The target was carbon monoxide dehydrogenase from Symbiobacterium, represented by a sequence that may be a single domain of the protein.

Target sequence: MRVAGQFRFDAPPEIMYRLFSNKDALLNATIGLQSLEEVEPDRWNATLKVGIGGFALVYHGILEVTDRVPNESFHLHIAAETHNGSAEAEADLRFLPDGDGTLVTYEADIEFLGAQKLLPSLAKGLVDYFMHGMREYLEKARARALL

The site combined a helical face, running from target S121 to E136, with strand residues such as V50, L57 and F112 and loops carrying I31, I52, F55 and the stretch from A115 to L119. The binder, an 86-residue minibinder, met this surface mainly through its second helix.

Starting design: GTEIKEATDDVDDYIEALKKLEVGSSVIFRLRVPEDDEDAENKAVNQATLVQIAIFFFPDKKLDAEMVKTEEDGYNVYDVKVTRLS

Folding the sequences together gives this model.
Amino acid sequence: MRVAGQFRFDAPPEIMYRLFSNKDALLNATIGLQSLEEVEPDRWNATLKVGIGGFALVYHGILEVTDRVPNESFHLHIAAETHNGSAEAEADLRFLPDGDGTLVTYEADIEFLGAQKLLPSLAKGLVDYFMHGMREYLEKARARALL
Amino acid sequence: GTEIKEATDDVDDYIEALKKLEVGSSVIFRLRVPEDDEDAENKAVNQATLVQIAIFFFPDKKLDAEMVKTEEDGYNVYDVKVTRLS
């Protein structure tokens, strides 16, 4: 399923570019992401738990960042499997100056095979979760003077 | 108290319900699936995922979620109970 849109953030493009490819930010912003274990630069083994209690699926796979254009764009890829299905997400992210902040644009393709059914509301929910998580992480990082 | 709401496919409905949830109260999101529906477990996981997404939008609320399956009159009944602890 293809989704696209944009979100504005109150930090410069250089900051947002680094934030959106930061391991701890990705852990905060990716639904169910339990761990990222680096295997190569910009490539992690990932474990995700999606759902609640006994009605959750545990996915194992990869998260990677590719096609970096410094401070301007990159590609994000998640590919993971569970016992009876798979999930894949690919996103092109752009970091456009907007006053003192950044307009982050995305074009993403999200697919679930077997174990879950991808509904339009679920696809939008996953993106909104991610963008809300990034905003939350940015606010916490500023409060702790880690920027 | 505990209010029971029908499950939907719209994440915004779950967000609205959790926004109104008071400390010490619970809400149940109930999905009824015919017992012969071969997609029942997938539908239950999708419901759970929508609730998981909605909980994330309220980081200042301590929300506990549990999900149970029961059977009733030819249906599998999947309840996601969200309780606000603080």

All structures and binding outcomes described here were computed, and none was measured. Each mutant was compared with the baseline, the best design up to that point. Mutations always refer to the binder.

## M67I

With M67I, the binder's predicted hold on the target was unchanged. M67, on the third strand, had rested against target F55, and isoleucine kept that contact while also reaching target I52. The branched side chain appeared to suit these hydrophobic loop residues no better than methionine, and the starting design remained the baseline.

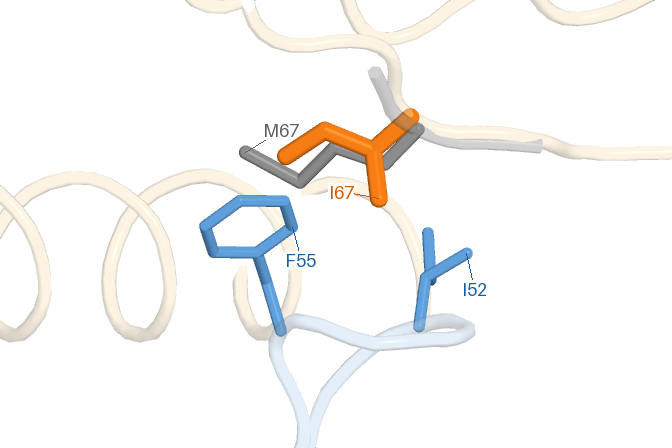
The M67I mutation beside target I52 and F55, with the old side chain in gray, the new one in orange and target residues in blue. The close-ups each come from a single predicted structure, whose polar contacts are dashed; the discussion ignores those that don't recur across predictions.

## F56L/E66A

The F56L/E66A mutant was predicted to bind more loosely than the baseline and was dropped. F56, on the second helix, had lain against target Y129, H132 and G133. Leucine retained Y129 and met target I31 but gave up H132 and G133, while strand position 66 only grazed target I52 before and after. Reduced coverage of the target helix was a plausible cause, although neither mutation was tested alone.

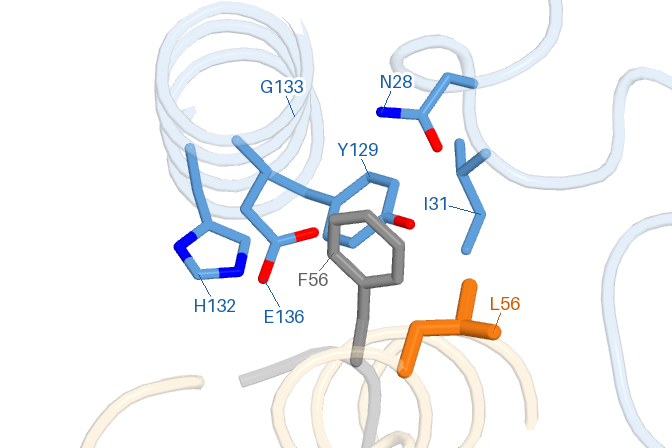
The F56L mutation with target I31, Y129, H132 and G133.

## N46Q/F56K

Taken together, N46Q/F56K appeared neutral for predicted binding and were not kept. On the second helix, N46 had hydrogen-bonded to target Q116 and the K117 backbone. Glutamine bonded to the backbones of target K117 and L119 and leaned on L119 and L122. Lysine at 56 stayed against target Y129 and H132, lost G133 and formed a salt bridge with E136. Its long aliphatic stem may have partly replaced the ring, but a gain at one position could also have masked a loss at the other.

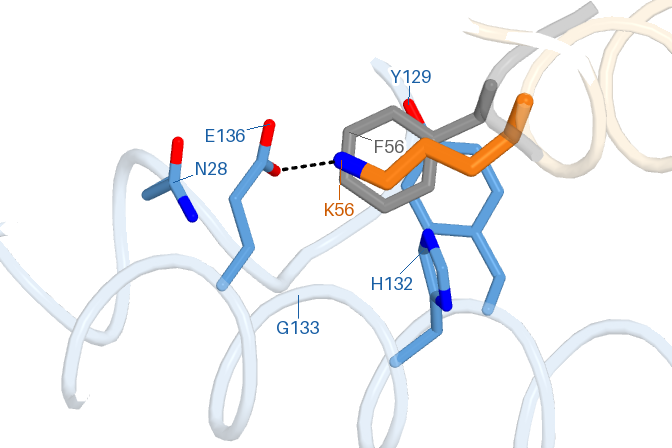
The F56K mutation with target Y129, H132, G133 and E136.

## M67F

In the model, the M67F mutant bound far less strongly than the baseline, and it was discarded. Phenylalanine touched target F55 just as methionine had. Elsewhere, binder N42 gained contact with target Q116 and binder F56 lost target G133, shifts that hardly explained so large a decline. Since isoleucine had been tolerated, a rigid ring may have been too bulky here.

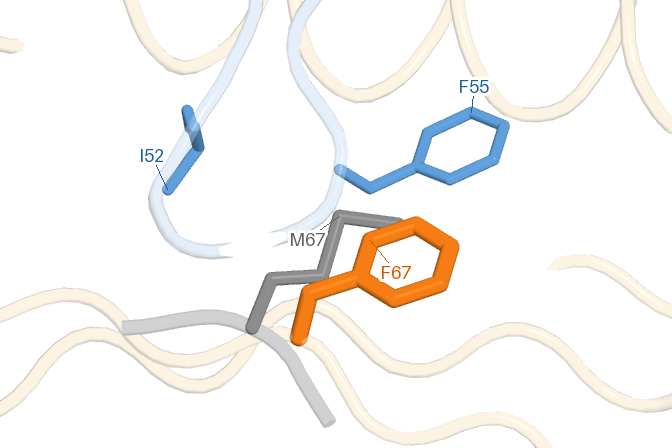
The M67F mutation beside target I52 and F55.

## A48G

For A48G, the predicted outcome was no change in affinity, and alanine was retained. Its methyl group, on the second helix, had sat against target G51 and I52, which glycine only brushed. Binder T49 acquired a hydrogen bond to the target G51 backbone, possibly offsetting the lost packing.

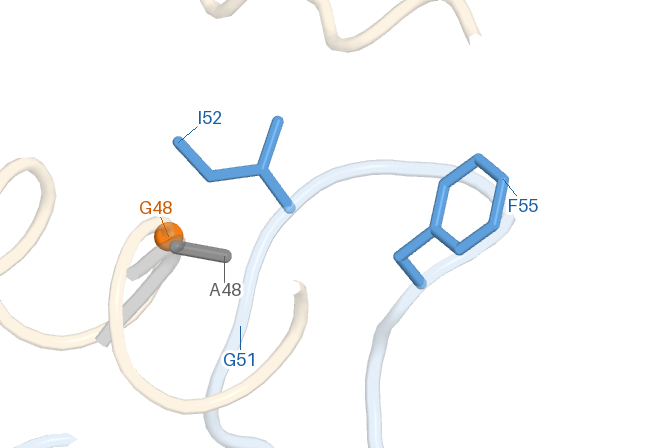
The A48G mutation near target G51, I52 and F55.

## F57W

F57W left the modelled grip on the target as it was, so the baseline stood. F57, on the second helix, had covered target D128 and H132, and tryptophan extended this to Y129. Neighboring binder F56, however, lost target H132 and G133, suggesting that the larger ring redistributed packing with little net benefit.

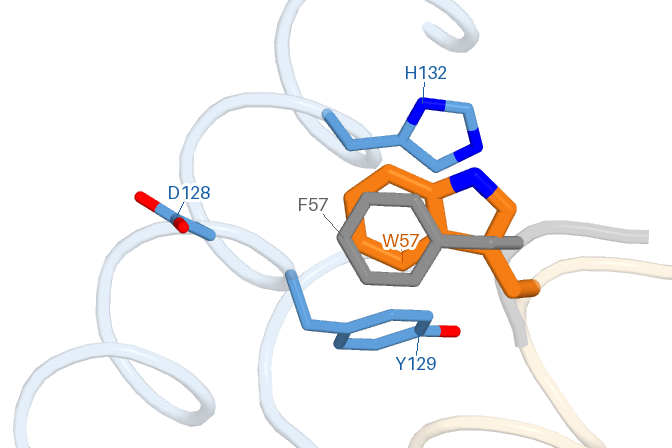
The F57W mutation against target D128, Y129 and H132.

## D10L

D10L was computed to be probably indistinguishable from the baseline and was not adopted. The loop aspartate had made only glancing contact with target S121, and leucine found no stable partner. A hydrophobic side chain presumably had nothing to bury itself against at this edge.

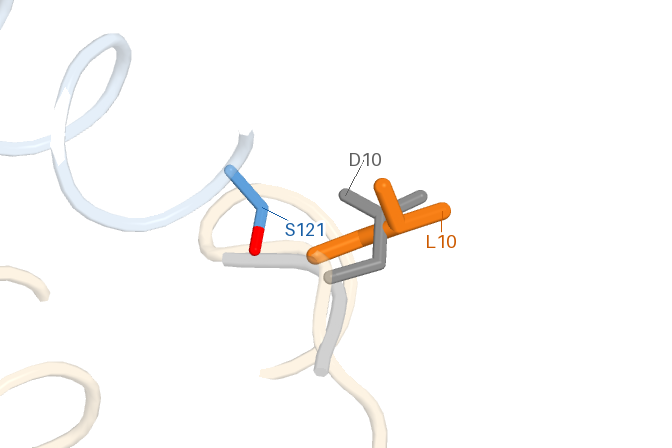
The D10L mutation near target S121.

## D9M

On its own, D9M appeared neutral for predicted binding and was set aside. Both residues at this loop position lay against target L119 and hydrogen-bonded to target S121 through the backbone. Such a bond needs no particular side chain, which may explain why removing the charge mattered so little.

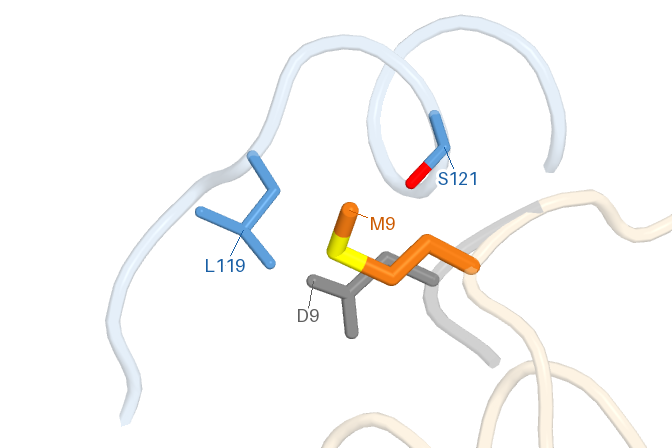
The D9M mutation with target L119 and S121.

## N42L

The N42L mutant seemed, in the prediction, to bind about as strongly as the baseline, which was kept. N42, on the second helix, had touched target A115 and hydrogen-bonded to the G114 backbone. Leucine could not make that bond but lay against both A115 and Q116, apparently an even exchange of polar contact for packing.

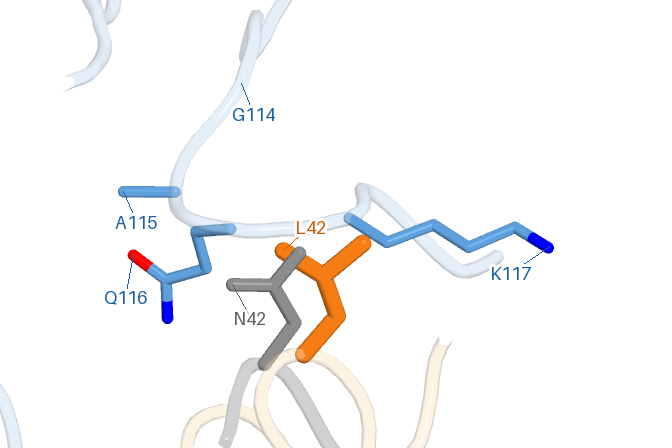
The N42L mutation beside target G114, A115 and Q116.

## D10P

The predicted result for D10P was no change in affinity, and it was not carried forward. Proline, like aspartate, only skimmed target S121. With acidic, aliphatic and conformationally restricted residues all faring alike, this loop position appeared to contribute little.

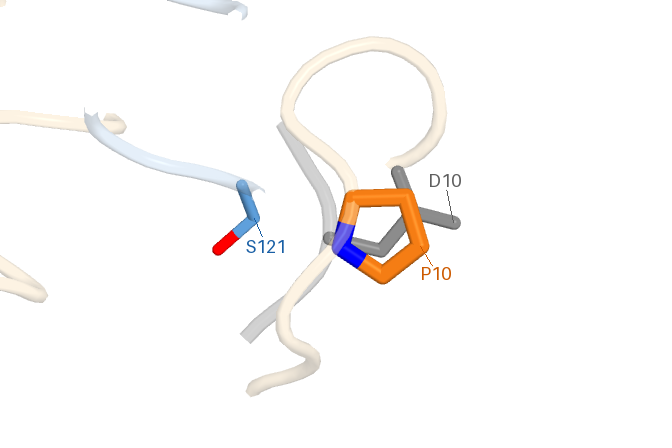
The D10P mutation near target S121.

## F57N

With F57N, the predicted hold on the target loosened, and the mutation was rejected. The ring's packing against target D128 and H132 gave way to a marginal contact with H132. Given that tryptophan had been accepted, the position probably needed a broad side chain to span the gap to the target helix, which the small, polar asparagine could not do.

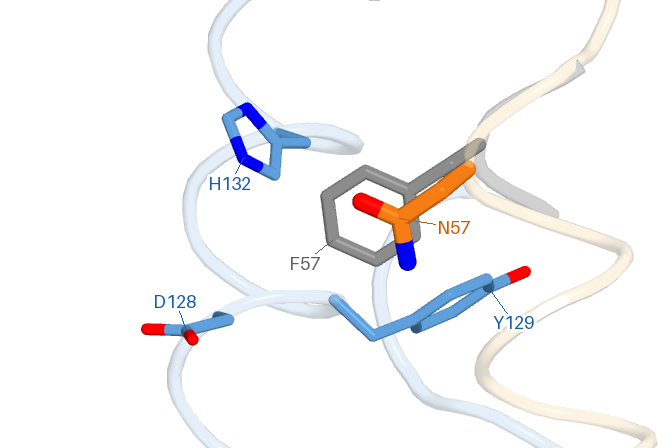
The F57N mutation with target D128, Y129 and H132.

## I53R

I53R was predicted to bind far more loosely than the baseline and was discarded. I53, on the second helix, had nestled among target I31, G125 and Y129. No reliable bound structure emerged for the mutant, so its contacts could not be described. A long, charged side chain was probably incompatible with this close, largely nonpolar space.

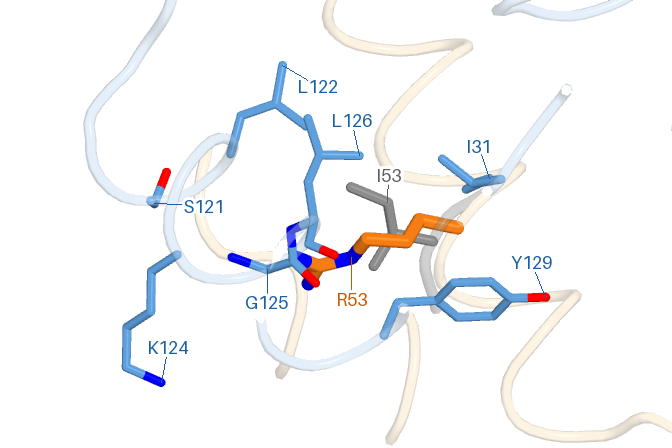
The I53R mutation in the region of target I31, G125 and Y129.

## Y78W

By itself, Y78W appeared to disfavor predicted binding, so tyrosine stayed. Both residues rested on target F55 from the fourth strand, and the contacts did not explain the decline. As at position 67, extra bulk beside F55 may have been hard to accommodate.

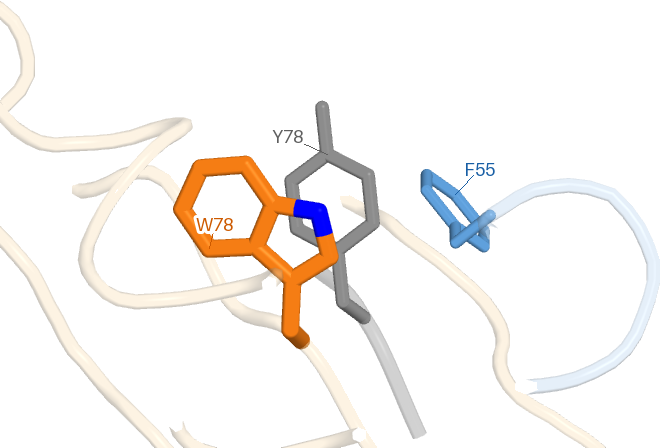
The Y78W mutation beside target F55.

## V45W

The V45W mutant was computed to bind more strongly than the baseline, and it became the new baseline. Valine, on the second helix, had touched target F55, L57 and Q116. Tryptophan left F55, kept L57 and Q116, and reached V50, F112 and L122, also hydrogen-bonding to the target V50 backbone. The indole probably filled a hydrophobic pocket that valine had been too short to occupy, with its ring NH suited to a backbone carbonyl.

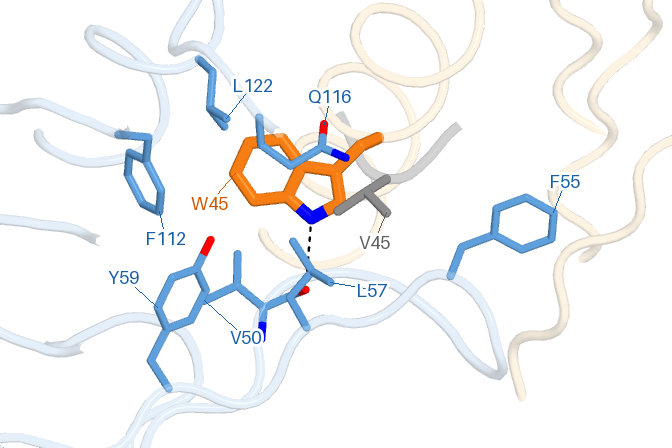
The V45W mutation among target V50, F55, L57, F112, Q116 and L122.

## N46Y

For N46Y, the predicted outcome was a gain of affinity, and it joined V45W in the baseline. With W45 present, N46 had contacted target L119 and L122 and hydrogen-bonded to the K117 and L119 backbones. Tyrosine lay against the same leucines but bonded to the L122 backbone instead. Elsewhere, binder D12 formed a salt bridge with target K124. An aromatic ring plausibly covered the leucines better than an amide while still offering a polar tip.

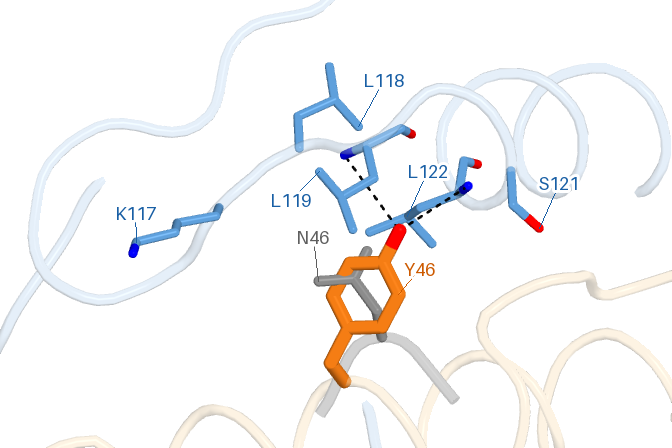
The N46Y mutation with target K117, L119 and L122.

## D39E/E66D

With D39E/E66D, the modelled hold on the target did not change, and neither mutation was kept. Loop residue D39 had lightly touched target A115 and K117, whereas glutamate grazed only A115. Position 66 remained at the fringe of target I52. Both swaps preserved charge at peripheral positions, consistent with the lack of effect.

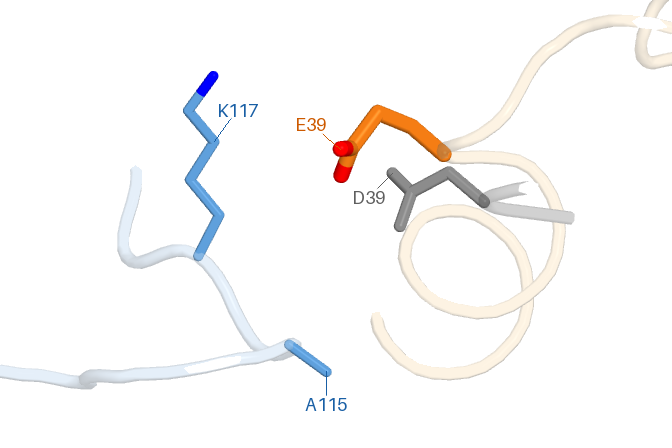
The D39E mutation near target A115 and K117.

## L50F/M67I

L50F/M67I was predicted to bind more tightly than the baseline, and both mutations were carried forward. On the second helix, L50 had touched target L122, and phenylalanine extended this to S121. Isoleucine at 67 contacted target I52 and F55, as methionine also did in this baseline. Binder Y46 gained packing on target K117, and its hydrogen bond moved from the L122 backbone to that of K117. The earlier neutrality of M67I hinted that the broader ring at 50 was responsible, but that test had used a different background, so the credit remained with the pair.

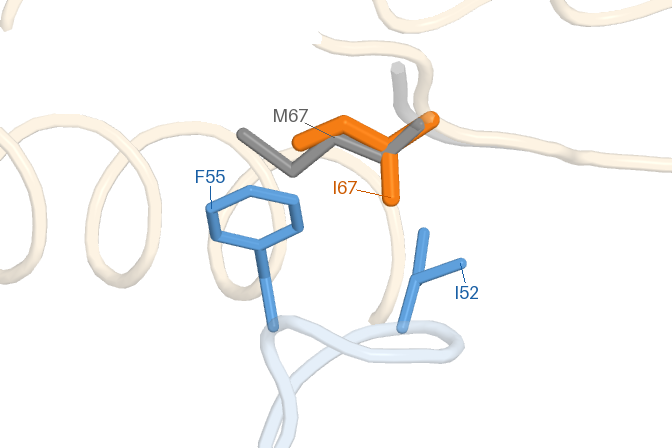
The M67I mutation of the L50F/M67I mutant beside target I52 and F55.

## The final design

The best design carried V45W/N46Y/L50F/M67I. Its predicted binding was far better than that of the starting design, and its interface was modelled with confidence.

Final sequence: GTEIKEATDDVDDYIEALKKLEVGSSVIFRLRVPEDDEDAENKAWYQATFVQIAIFFFPDKKLDAEIVKTEEDGYNVYDVKVTRLS

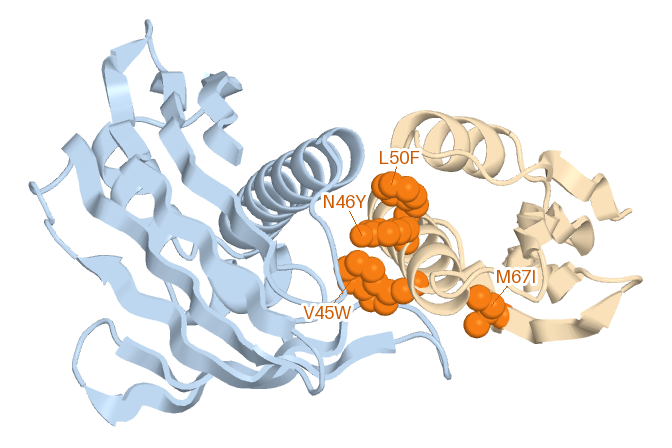
The final complex, with the target in pale blue, the binder in pale orange and side chains that differ from the start as orange spheres.

## What the predictions favored

The predictions favored a binder whose second helix carried the interface, with large aromatic residues around target L122. Tryptophan suited binder position 45, in the pocket lined by target V50, L57 and F112, and tyrosine suited position 46, over target L119 and L122. Phenylalanine at 50 was favored in combination with isoleucine at 67. Further along, the models supported keeping the nonpolar isoleucine at 53, against target I31, G125 and Y129, and an aromatic ring at 57, against target D128 and H132. Phenylalanine was the safest choice at 56, although lysine was tolerated alongside N46Q.

The changes to avoid were arginine at binder position 53, a small polar residue at 57, the F56L/E66A pair, and larger rings beside target F55, where methionine or isoleucine at 67 and tyrosine at 78 were preferred. The substitutions tried at binder positions 9, 10, 39, 42 and 48 left predicted affinity essentially unchanged.